Target: small nuclear ribonucleoprotein E from Ochrophyta.

Target sequence: MPPKRVKKVMTLPINVIFSHLQKKSRVRLWLYEDSRLQIEGQIIGFDEYMNMVMDDAVEIDSKKNVRQEVGRILLKGDAVTMIQEAQPVRPAEVQPSGEQ

Starting minibinder: NPFGRPITAERVRRHLENARAFFAENPDAADGDVALFMPFREVEELARRDPEVREAFRQLLDLLDRHGEEPDLQ

Folding the sequences together gives this model.
Amino acid sequence: MPPKRVKKVMTLPINVIFSHLQKKSRVRLWLYEDSRLQIEGQIIGFDEYMNMVMDDAVEIDSKKNVRQEVGRILLKGDAVTMIQEAQPVRPAEVQPSGEQ
Amino acid sequence: NPFGRPITAERVRRHLENARAFFAENPDAADGDVALFMPFREVEELARRDPEVREAFRQLLDLLDRHGEEPDLQ
């Protein structure tokens, strides 16, 4: 019997994409070519190859902490390594209290 | 622009690298906070035939198990 962890990660990513589309959540996608580069946006469509149309998309360079708006884009499923829900910056975490 | 990547040991290692970066930035995240864009059935099939794919895949699963695992704590 395979380990429970293996079964969990074998959940089809297309079901995860569909869930985010239904919830209208913003997601952050990690890219194959460059682990410092992510795309954040709302999934508004996808196909059986996991190609996704992203709306209100921004490209994020996480090392430089630079964001660039790229609008509506198509991402090939093979270009993406991971998907996560985008987490809004919470006000309590924006400025560590000790800096002032 | 990242298009047209084949499924290889290198691709699995790229997933591992990205997962490591994610958990370094989010050490309290659970493995359920990310989903991997891998065709796991095809990767598992390749791992039966390709030791490099097998090793990379094992390391990735081990990483996920280490960082997302809380039920074993009771």

All structures and binding effects below were computed, and only experiments could confirm them.

## Candidate 1

F37I shrank a binder loop residue that touched target Pro13, Ile17, Met50, Met52 and Val80 through Ile83, and formed a backbone hydrogen bond with target Thr81. The calculation showed no clear preference, so the starting sequence remained the working design. Isoleucine kept the backbone bond but lost target Ile17, Met50, Met52 and Met82. Its remaining hydrophobic contacts, plus new ones from binder Val34 and Leu61, may have sufficed.

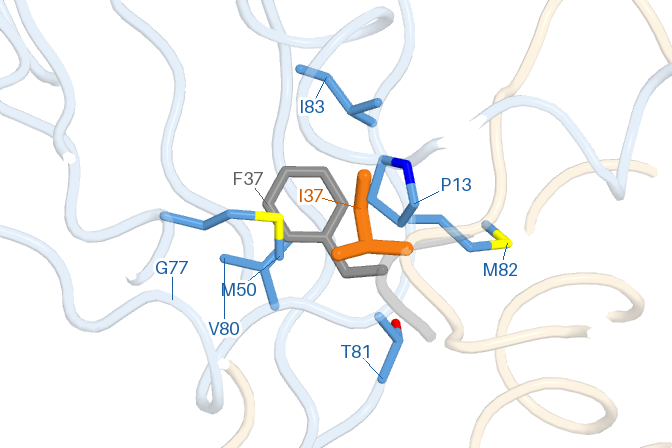
F37I near target Pro13, Val80 and Ile83, with the old side chain gray, the new one orange and target residues blue. Each close-up shows one of several predicted models, with close polar atoms joined by dashes; the discussion ignores those that don't recur across predictions.

## Candidate 2

R11K and F22Q accompanied F37I. In the binder's first helix, Arg11 had touched target Tyr32, while Phe22 lay against target Trp30, Met82 and Gln84. The calculation disfavored the set and gave no reliable binding geometry. Since F37I alone was tolerated, the helix substitutions were suspect, particularly the loss of the aromatic ring.

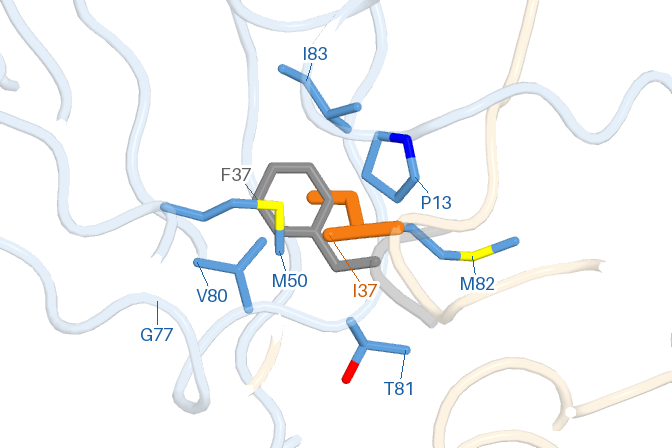
F37I among target Pro13, Met50, Thr81 and Ile83.

## Candidate 3

A19I enlarged a first-helix alanine that only grazed target Met82. It was neither favored nor disfavored, and was not kept. Isoleucine settled against Met82 while binder Asn18 lost that contact, suggesting an even exchange.

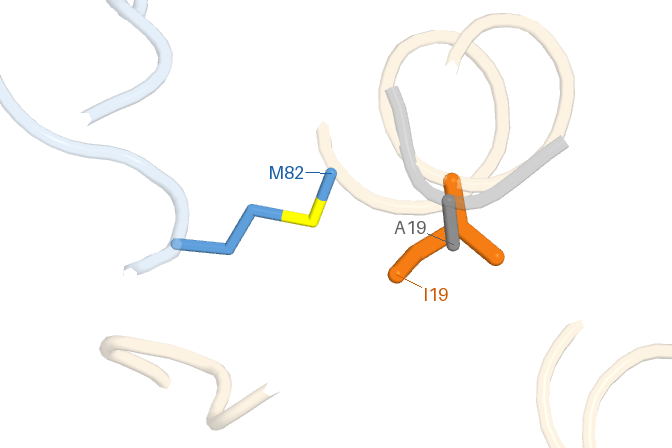
A19I beside target Met82.

## Candidate 4

F3W replaced a binder loop residue without a consistent partner, and R41W a second-helix residue that brushed target Met10. The pair came out level with the working design, which stood. The tryptophans reached target Pro13 and Met10, respectively, but binder Phe37 lost target Met82. The extra bulk apparently brought no net benefit.

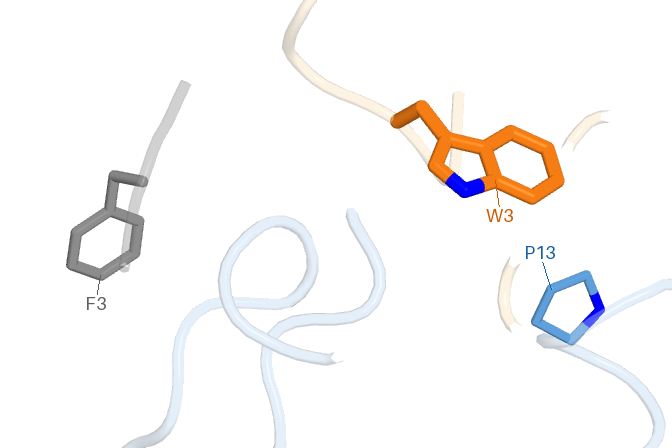
F3W near target Pro13, with the old binder overlaid on the new pose.

## Candidate 5

D33E lengthened a binder loop residue at the edge of target Ile83, Gln84 and Glu85, while F37D put an acid in the pocket around target Met50 and Ile83. This candidate was strongly disfavored, with no dependable model of the complex. Burying a charge among hydrophobic side chains was the likeliest cause, although D33E was not tested separately.

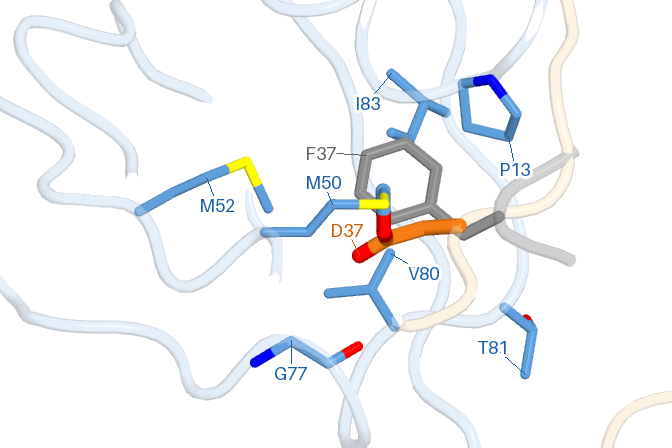
F37D amid target Pro13, Met50, Met52 and Ile83.

## Candidate 6

A35G came with E44I. Binder Ala35, in the first strand, had touched target Val16 and paired with the backbone of target Ile83; binder Glu44, in the second helix, scarcely reached target Met10. The calculation disfavored the pair and left its placement uncertain. Glycine may have loosened the strand, but E44I could also have contributed.

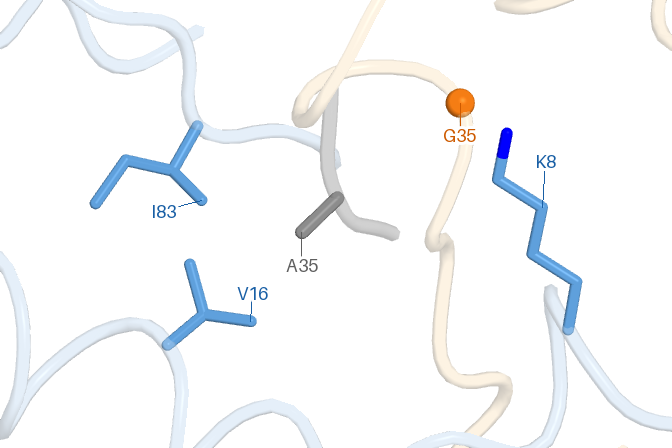
A35G near target Val16 and Ile83, with the variant overlaid on the earlier pose.

## Candidate 7

A29V altered a binder loop and E70R the second strand, where neither original residue had a steady target contact. The pair was favored and became the working design.

The binder shifted. Its Arg70 formed backbone hydrogen bonds with target Lys8 and Met10 and lay against Val9, while its Val29 only skimmed Lys8. Binder His15 and Asn18 gave up some contacts. The new strand pairing plausibly explained the gain, perhaps helped by removing a glutamate, a poor strand former, though neither substitution was isolated.

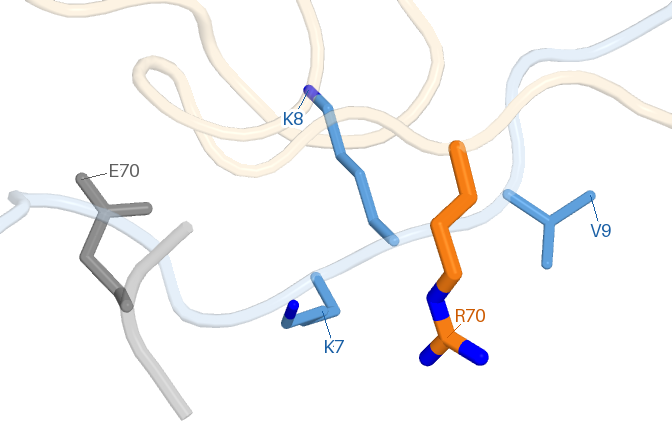
E70R alongside target Lys7, Lys8 and Val9, with the old binder overlaid on the new pose.

## Candidate 8

R14K and A19W in the first helix joined D72I in a loop. Binder Arg14 had hydrogen-bonded to the backbone of target Tyr32 and Glu33, Ala19 had grazed target Met82, and Asp72 had touched target Val9 and Leu12. The combination was disfavored and could not be placed reliably. Lysine may have failed to reproduce arginine's hydrogen bonds, or tryptophan may have crowded the interface.

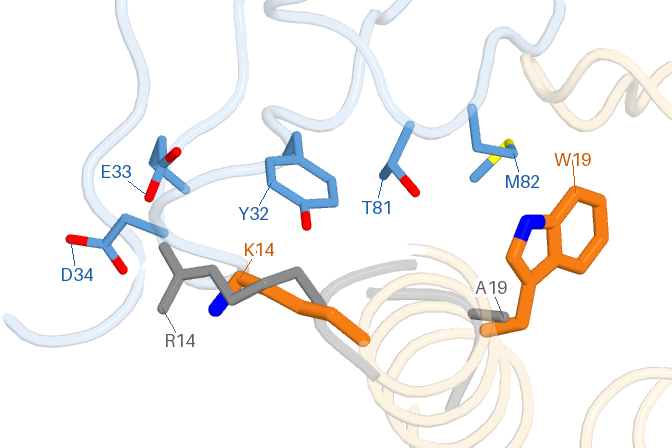
R14K and A19W facing target Tyr32, Glu33 and Met82.

## Candidate 9

F3T, F22N and F37L replaced three binder rings. Phe3 by then touched target Pro13 and Met50, Phe22 covered the patch around target Trp30, and Phe37 filled the hydrophobic pocket. The calculation strongly disfavored this set, and no convincing complex emerged. Losing nonpolar surface at several sites together was a plausible reason.

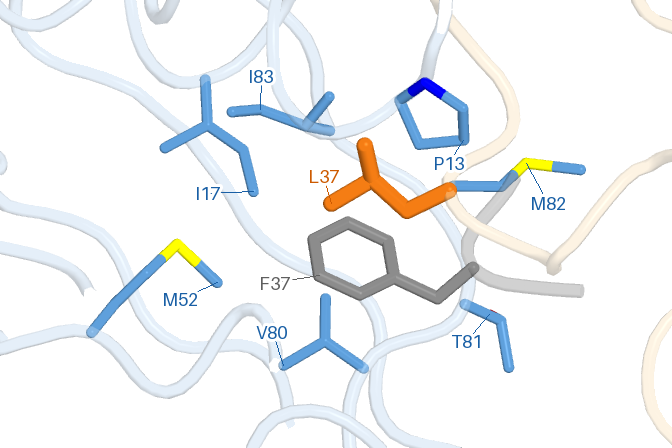
F37L among target Pro13, Ile17, Met52 and Ile83.

## Candidate 10

F3W returned alone, replacing the ring against target Pro13 and Met50. Here it was disfavored. Tryptophan left both partners and only brushed target Asp78, while binder Arg5 lost its links to target Tyr32, Glu33 and Asp78. Despite some gains elsewhere, the larger ring seemed to fit the shifted interface poorly.

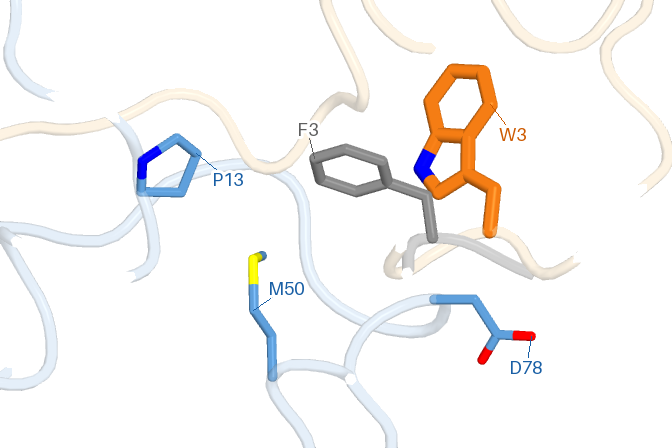
F3W near target Pro13, Met50 and Asp78.

## Candidate 11

P2L, H15R and E69Y were combined. Binder Pro2, in the opening loop, had skirted target Glu48 through Met50, and first-helix His15 had touched target Thr81. Second-strand Glu69 had contacted target Met10 and formed a salt bridge with target Lys8. Favored by the calculation, all three entered the working design.

Binder Tyr69 lay against Lys8 and Met10 without the bridge, Arg15 added target Tyr32, and Leu2 found no steady partner. Binder Arg5 switched its salt bridge from target Glu33 to Asp78. Broader packing by tyrosine and arginine may have helped, but their contributions could not be separated.

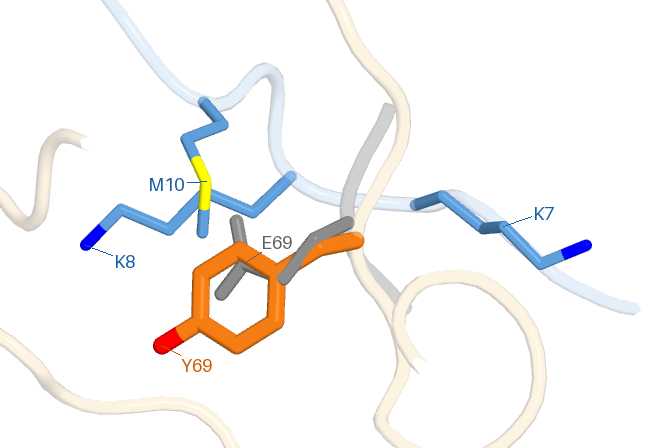
E69Y beside target Lys7, Lys8 and Met10.

## Candidate 12

R5H, V34S and F37Q changed, respectively, the binder's salt-bridge partner for target Asp78, a first-strand residue with only glancing contacts, and the pocket ring. The result was strongly disfavored, with no trustworthy geometry. As with aspartate, a polar group probably suited the pocket badly, and losing the bridge may have added to the cost.

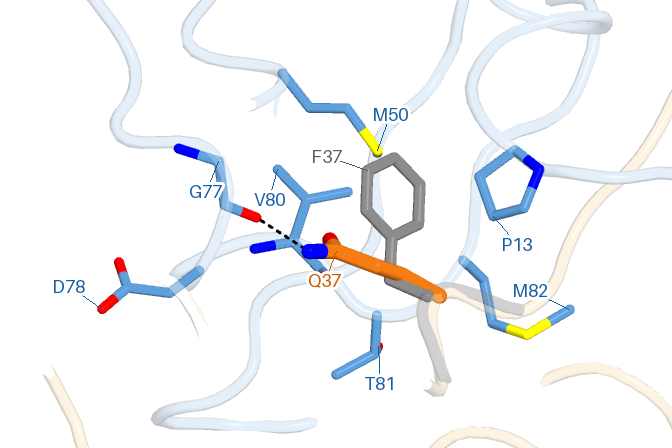
F37Q near target Pro13, Met50, Val80 and Thr81.

## Candidate 13

The substitutions were D31N, A35T and Y69L. Binder Asp31 had bonded through its loop backbone to target Lys8, Ala35 had nestled against target Thr11, Pro13 and Val16, and Tyr69 had touched target Lys8 and Met10. The calculation strongly disfavored them.

Binder Thr35 still paired with target Ile83, and Leu69 kept tyrosine's partners. With hydrogen bonds gained and little packing lost, the contacts did not explain so large a drop.

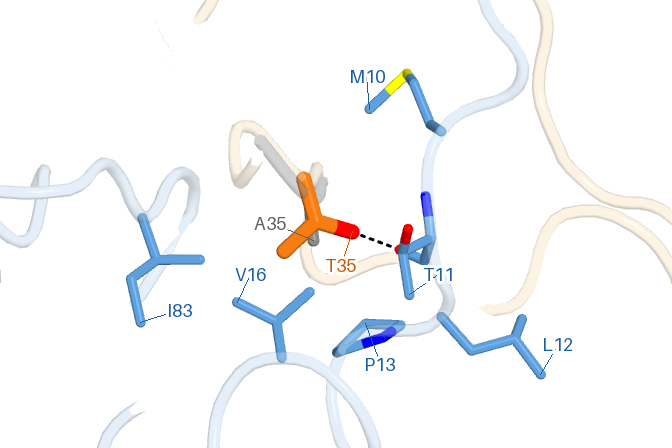
A35T among target Thr11, Pro13, Val16 and Ile83.

## Candidate 14

V29W, D65Q and G68W all faced the target's basic N-terminal segment. Binder Val29 had touched target Lys8, third-helix Asp65 had formed a salt bridge with target Lys7, and loop residue Gly68 had paired with the Lys8 backbone. This set was heavily disfavored, and its bound arrangement was unresolved. Two bulky rings may have obstructed strand pairing, compounded by the lost charge.

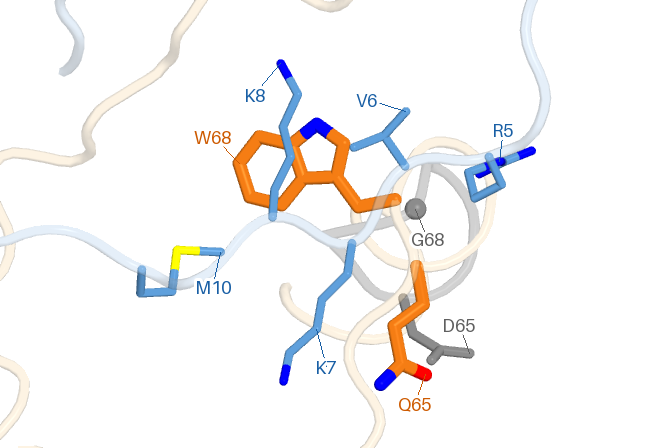
G68W and D65Q along target Arg5, Lys7 and Lys8.

## Candidate 15

E25T and D33L removed two binder acids. First-helix Glu25 had formed a salt bridge with target Arg28 and contacted Trp30 and Ser62, while binder Asp33 had touched target Val16. The calculation strongly disfavored the pair. Threonine retained only Trp30, leucine added target Ser19, and binder Val29, Asp31 and Gly32 lost contacts with target Lys8. The loosened loop and lost polar interactions may both have mattered.

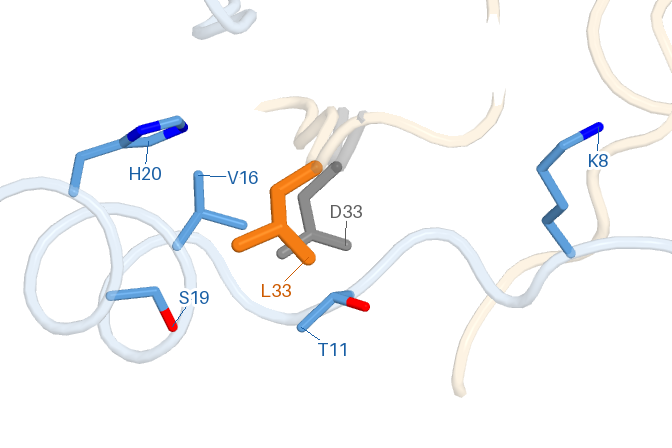
D33L near target Val16, Ser19 and His20.

## Candidate 16

R11E reversed the charge of a first-helix residue resting on target Tyr32. It was favored and carried forward. Glutamate kept that contact, while binder Arg14 gained a salt bridge with target Glu33 and binder Arg15 bonded to the backbone of target Asp78. Reduced repulsion along the helix may have helped position these arginines, outweighing losses such as binder Glu25's bridge to target Arg28.

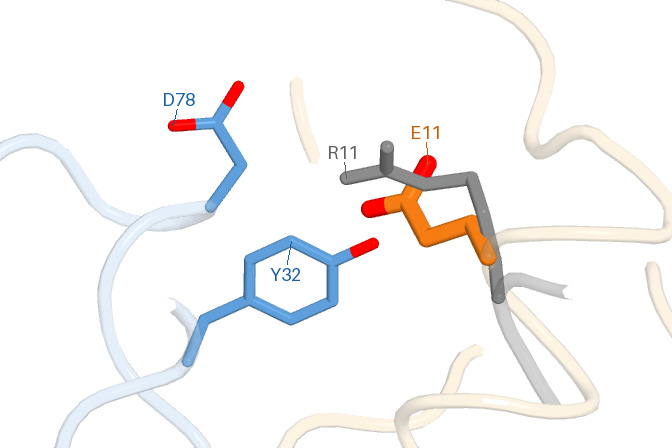
R11E with target Tyr32 and Asp78.

## Final design

Candidate 16 was the best overall, strongly favored by the calculation over the start. It carried P2L, R11E, H15R, A29V, E69Y and E70R.

Final sequence: NLFGRPITAEEVRRRLENARAFFAENPDVADGDVALFMPFREVEELARRDPEVREAFRQLLDLLDRHGYRPDLQ

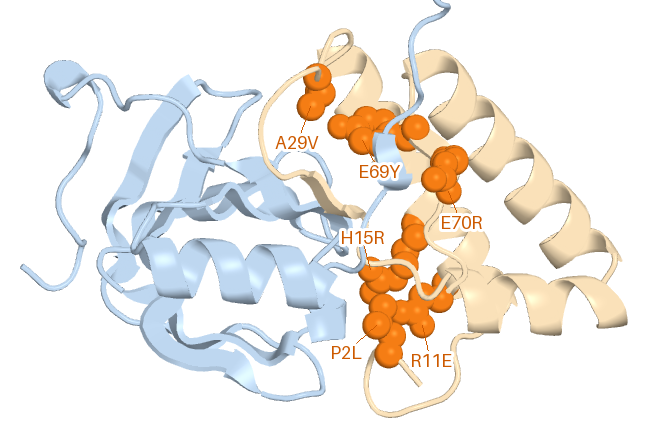
The final complex, with the target pale blue, the binder pale orange and side chains differing from the start as orange spheres.

The predictions favored a hydrophobic anchor at binder position 37, in the pocket lined by target Pro13, Ile17, Met50, Met52 and Ile83. Phenylalanine filled it, and isoleucine was tolerated in the starting design. Backbone pairing held binder Ala35 to target Ile83, and binder Gly68 and Arg70 to the target's Lys8–Met10 strand. Favored designs kept positions 35 and 68 small, and the best had aromatic rings at 22 and 69, against target Trp30 and Met10.

Around this core, the predictions favored binder Glu11 beside Arg14 and Arg15, with Arg5 facing target Asp78 and acids retained at 25, 33 and 65. They argued against tryptophan at 3 in the shifted interface, polar residues at 22 or 37, and added bulk at 68, although the latter two warnings rested only on combined substitutions.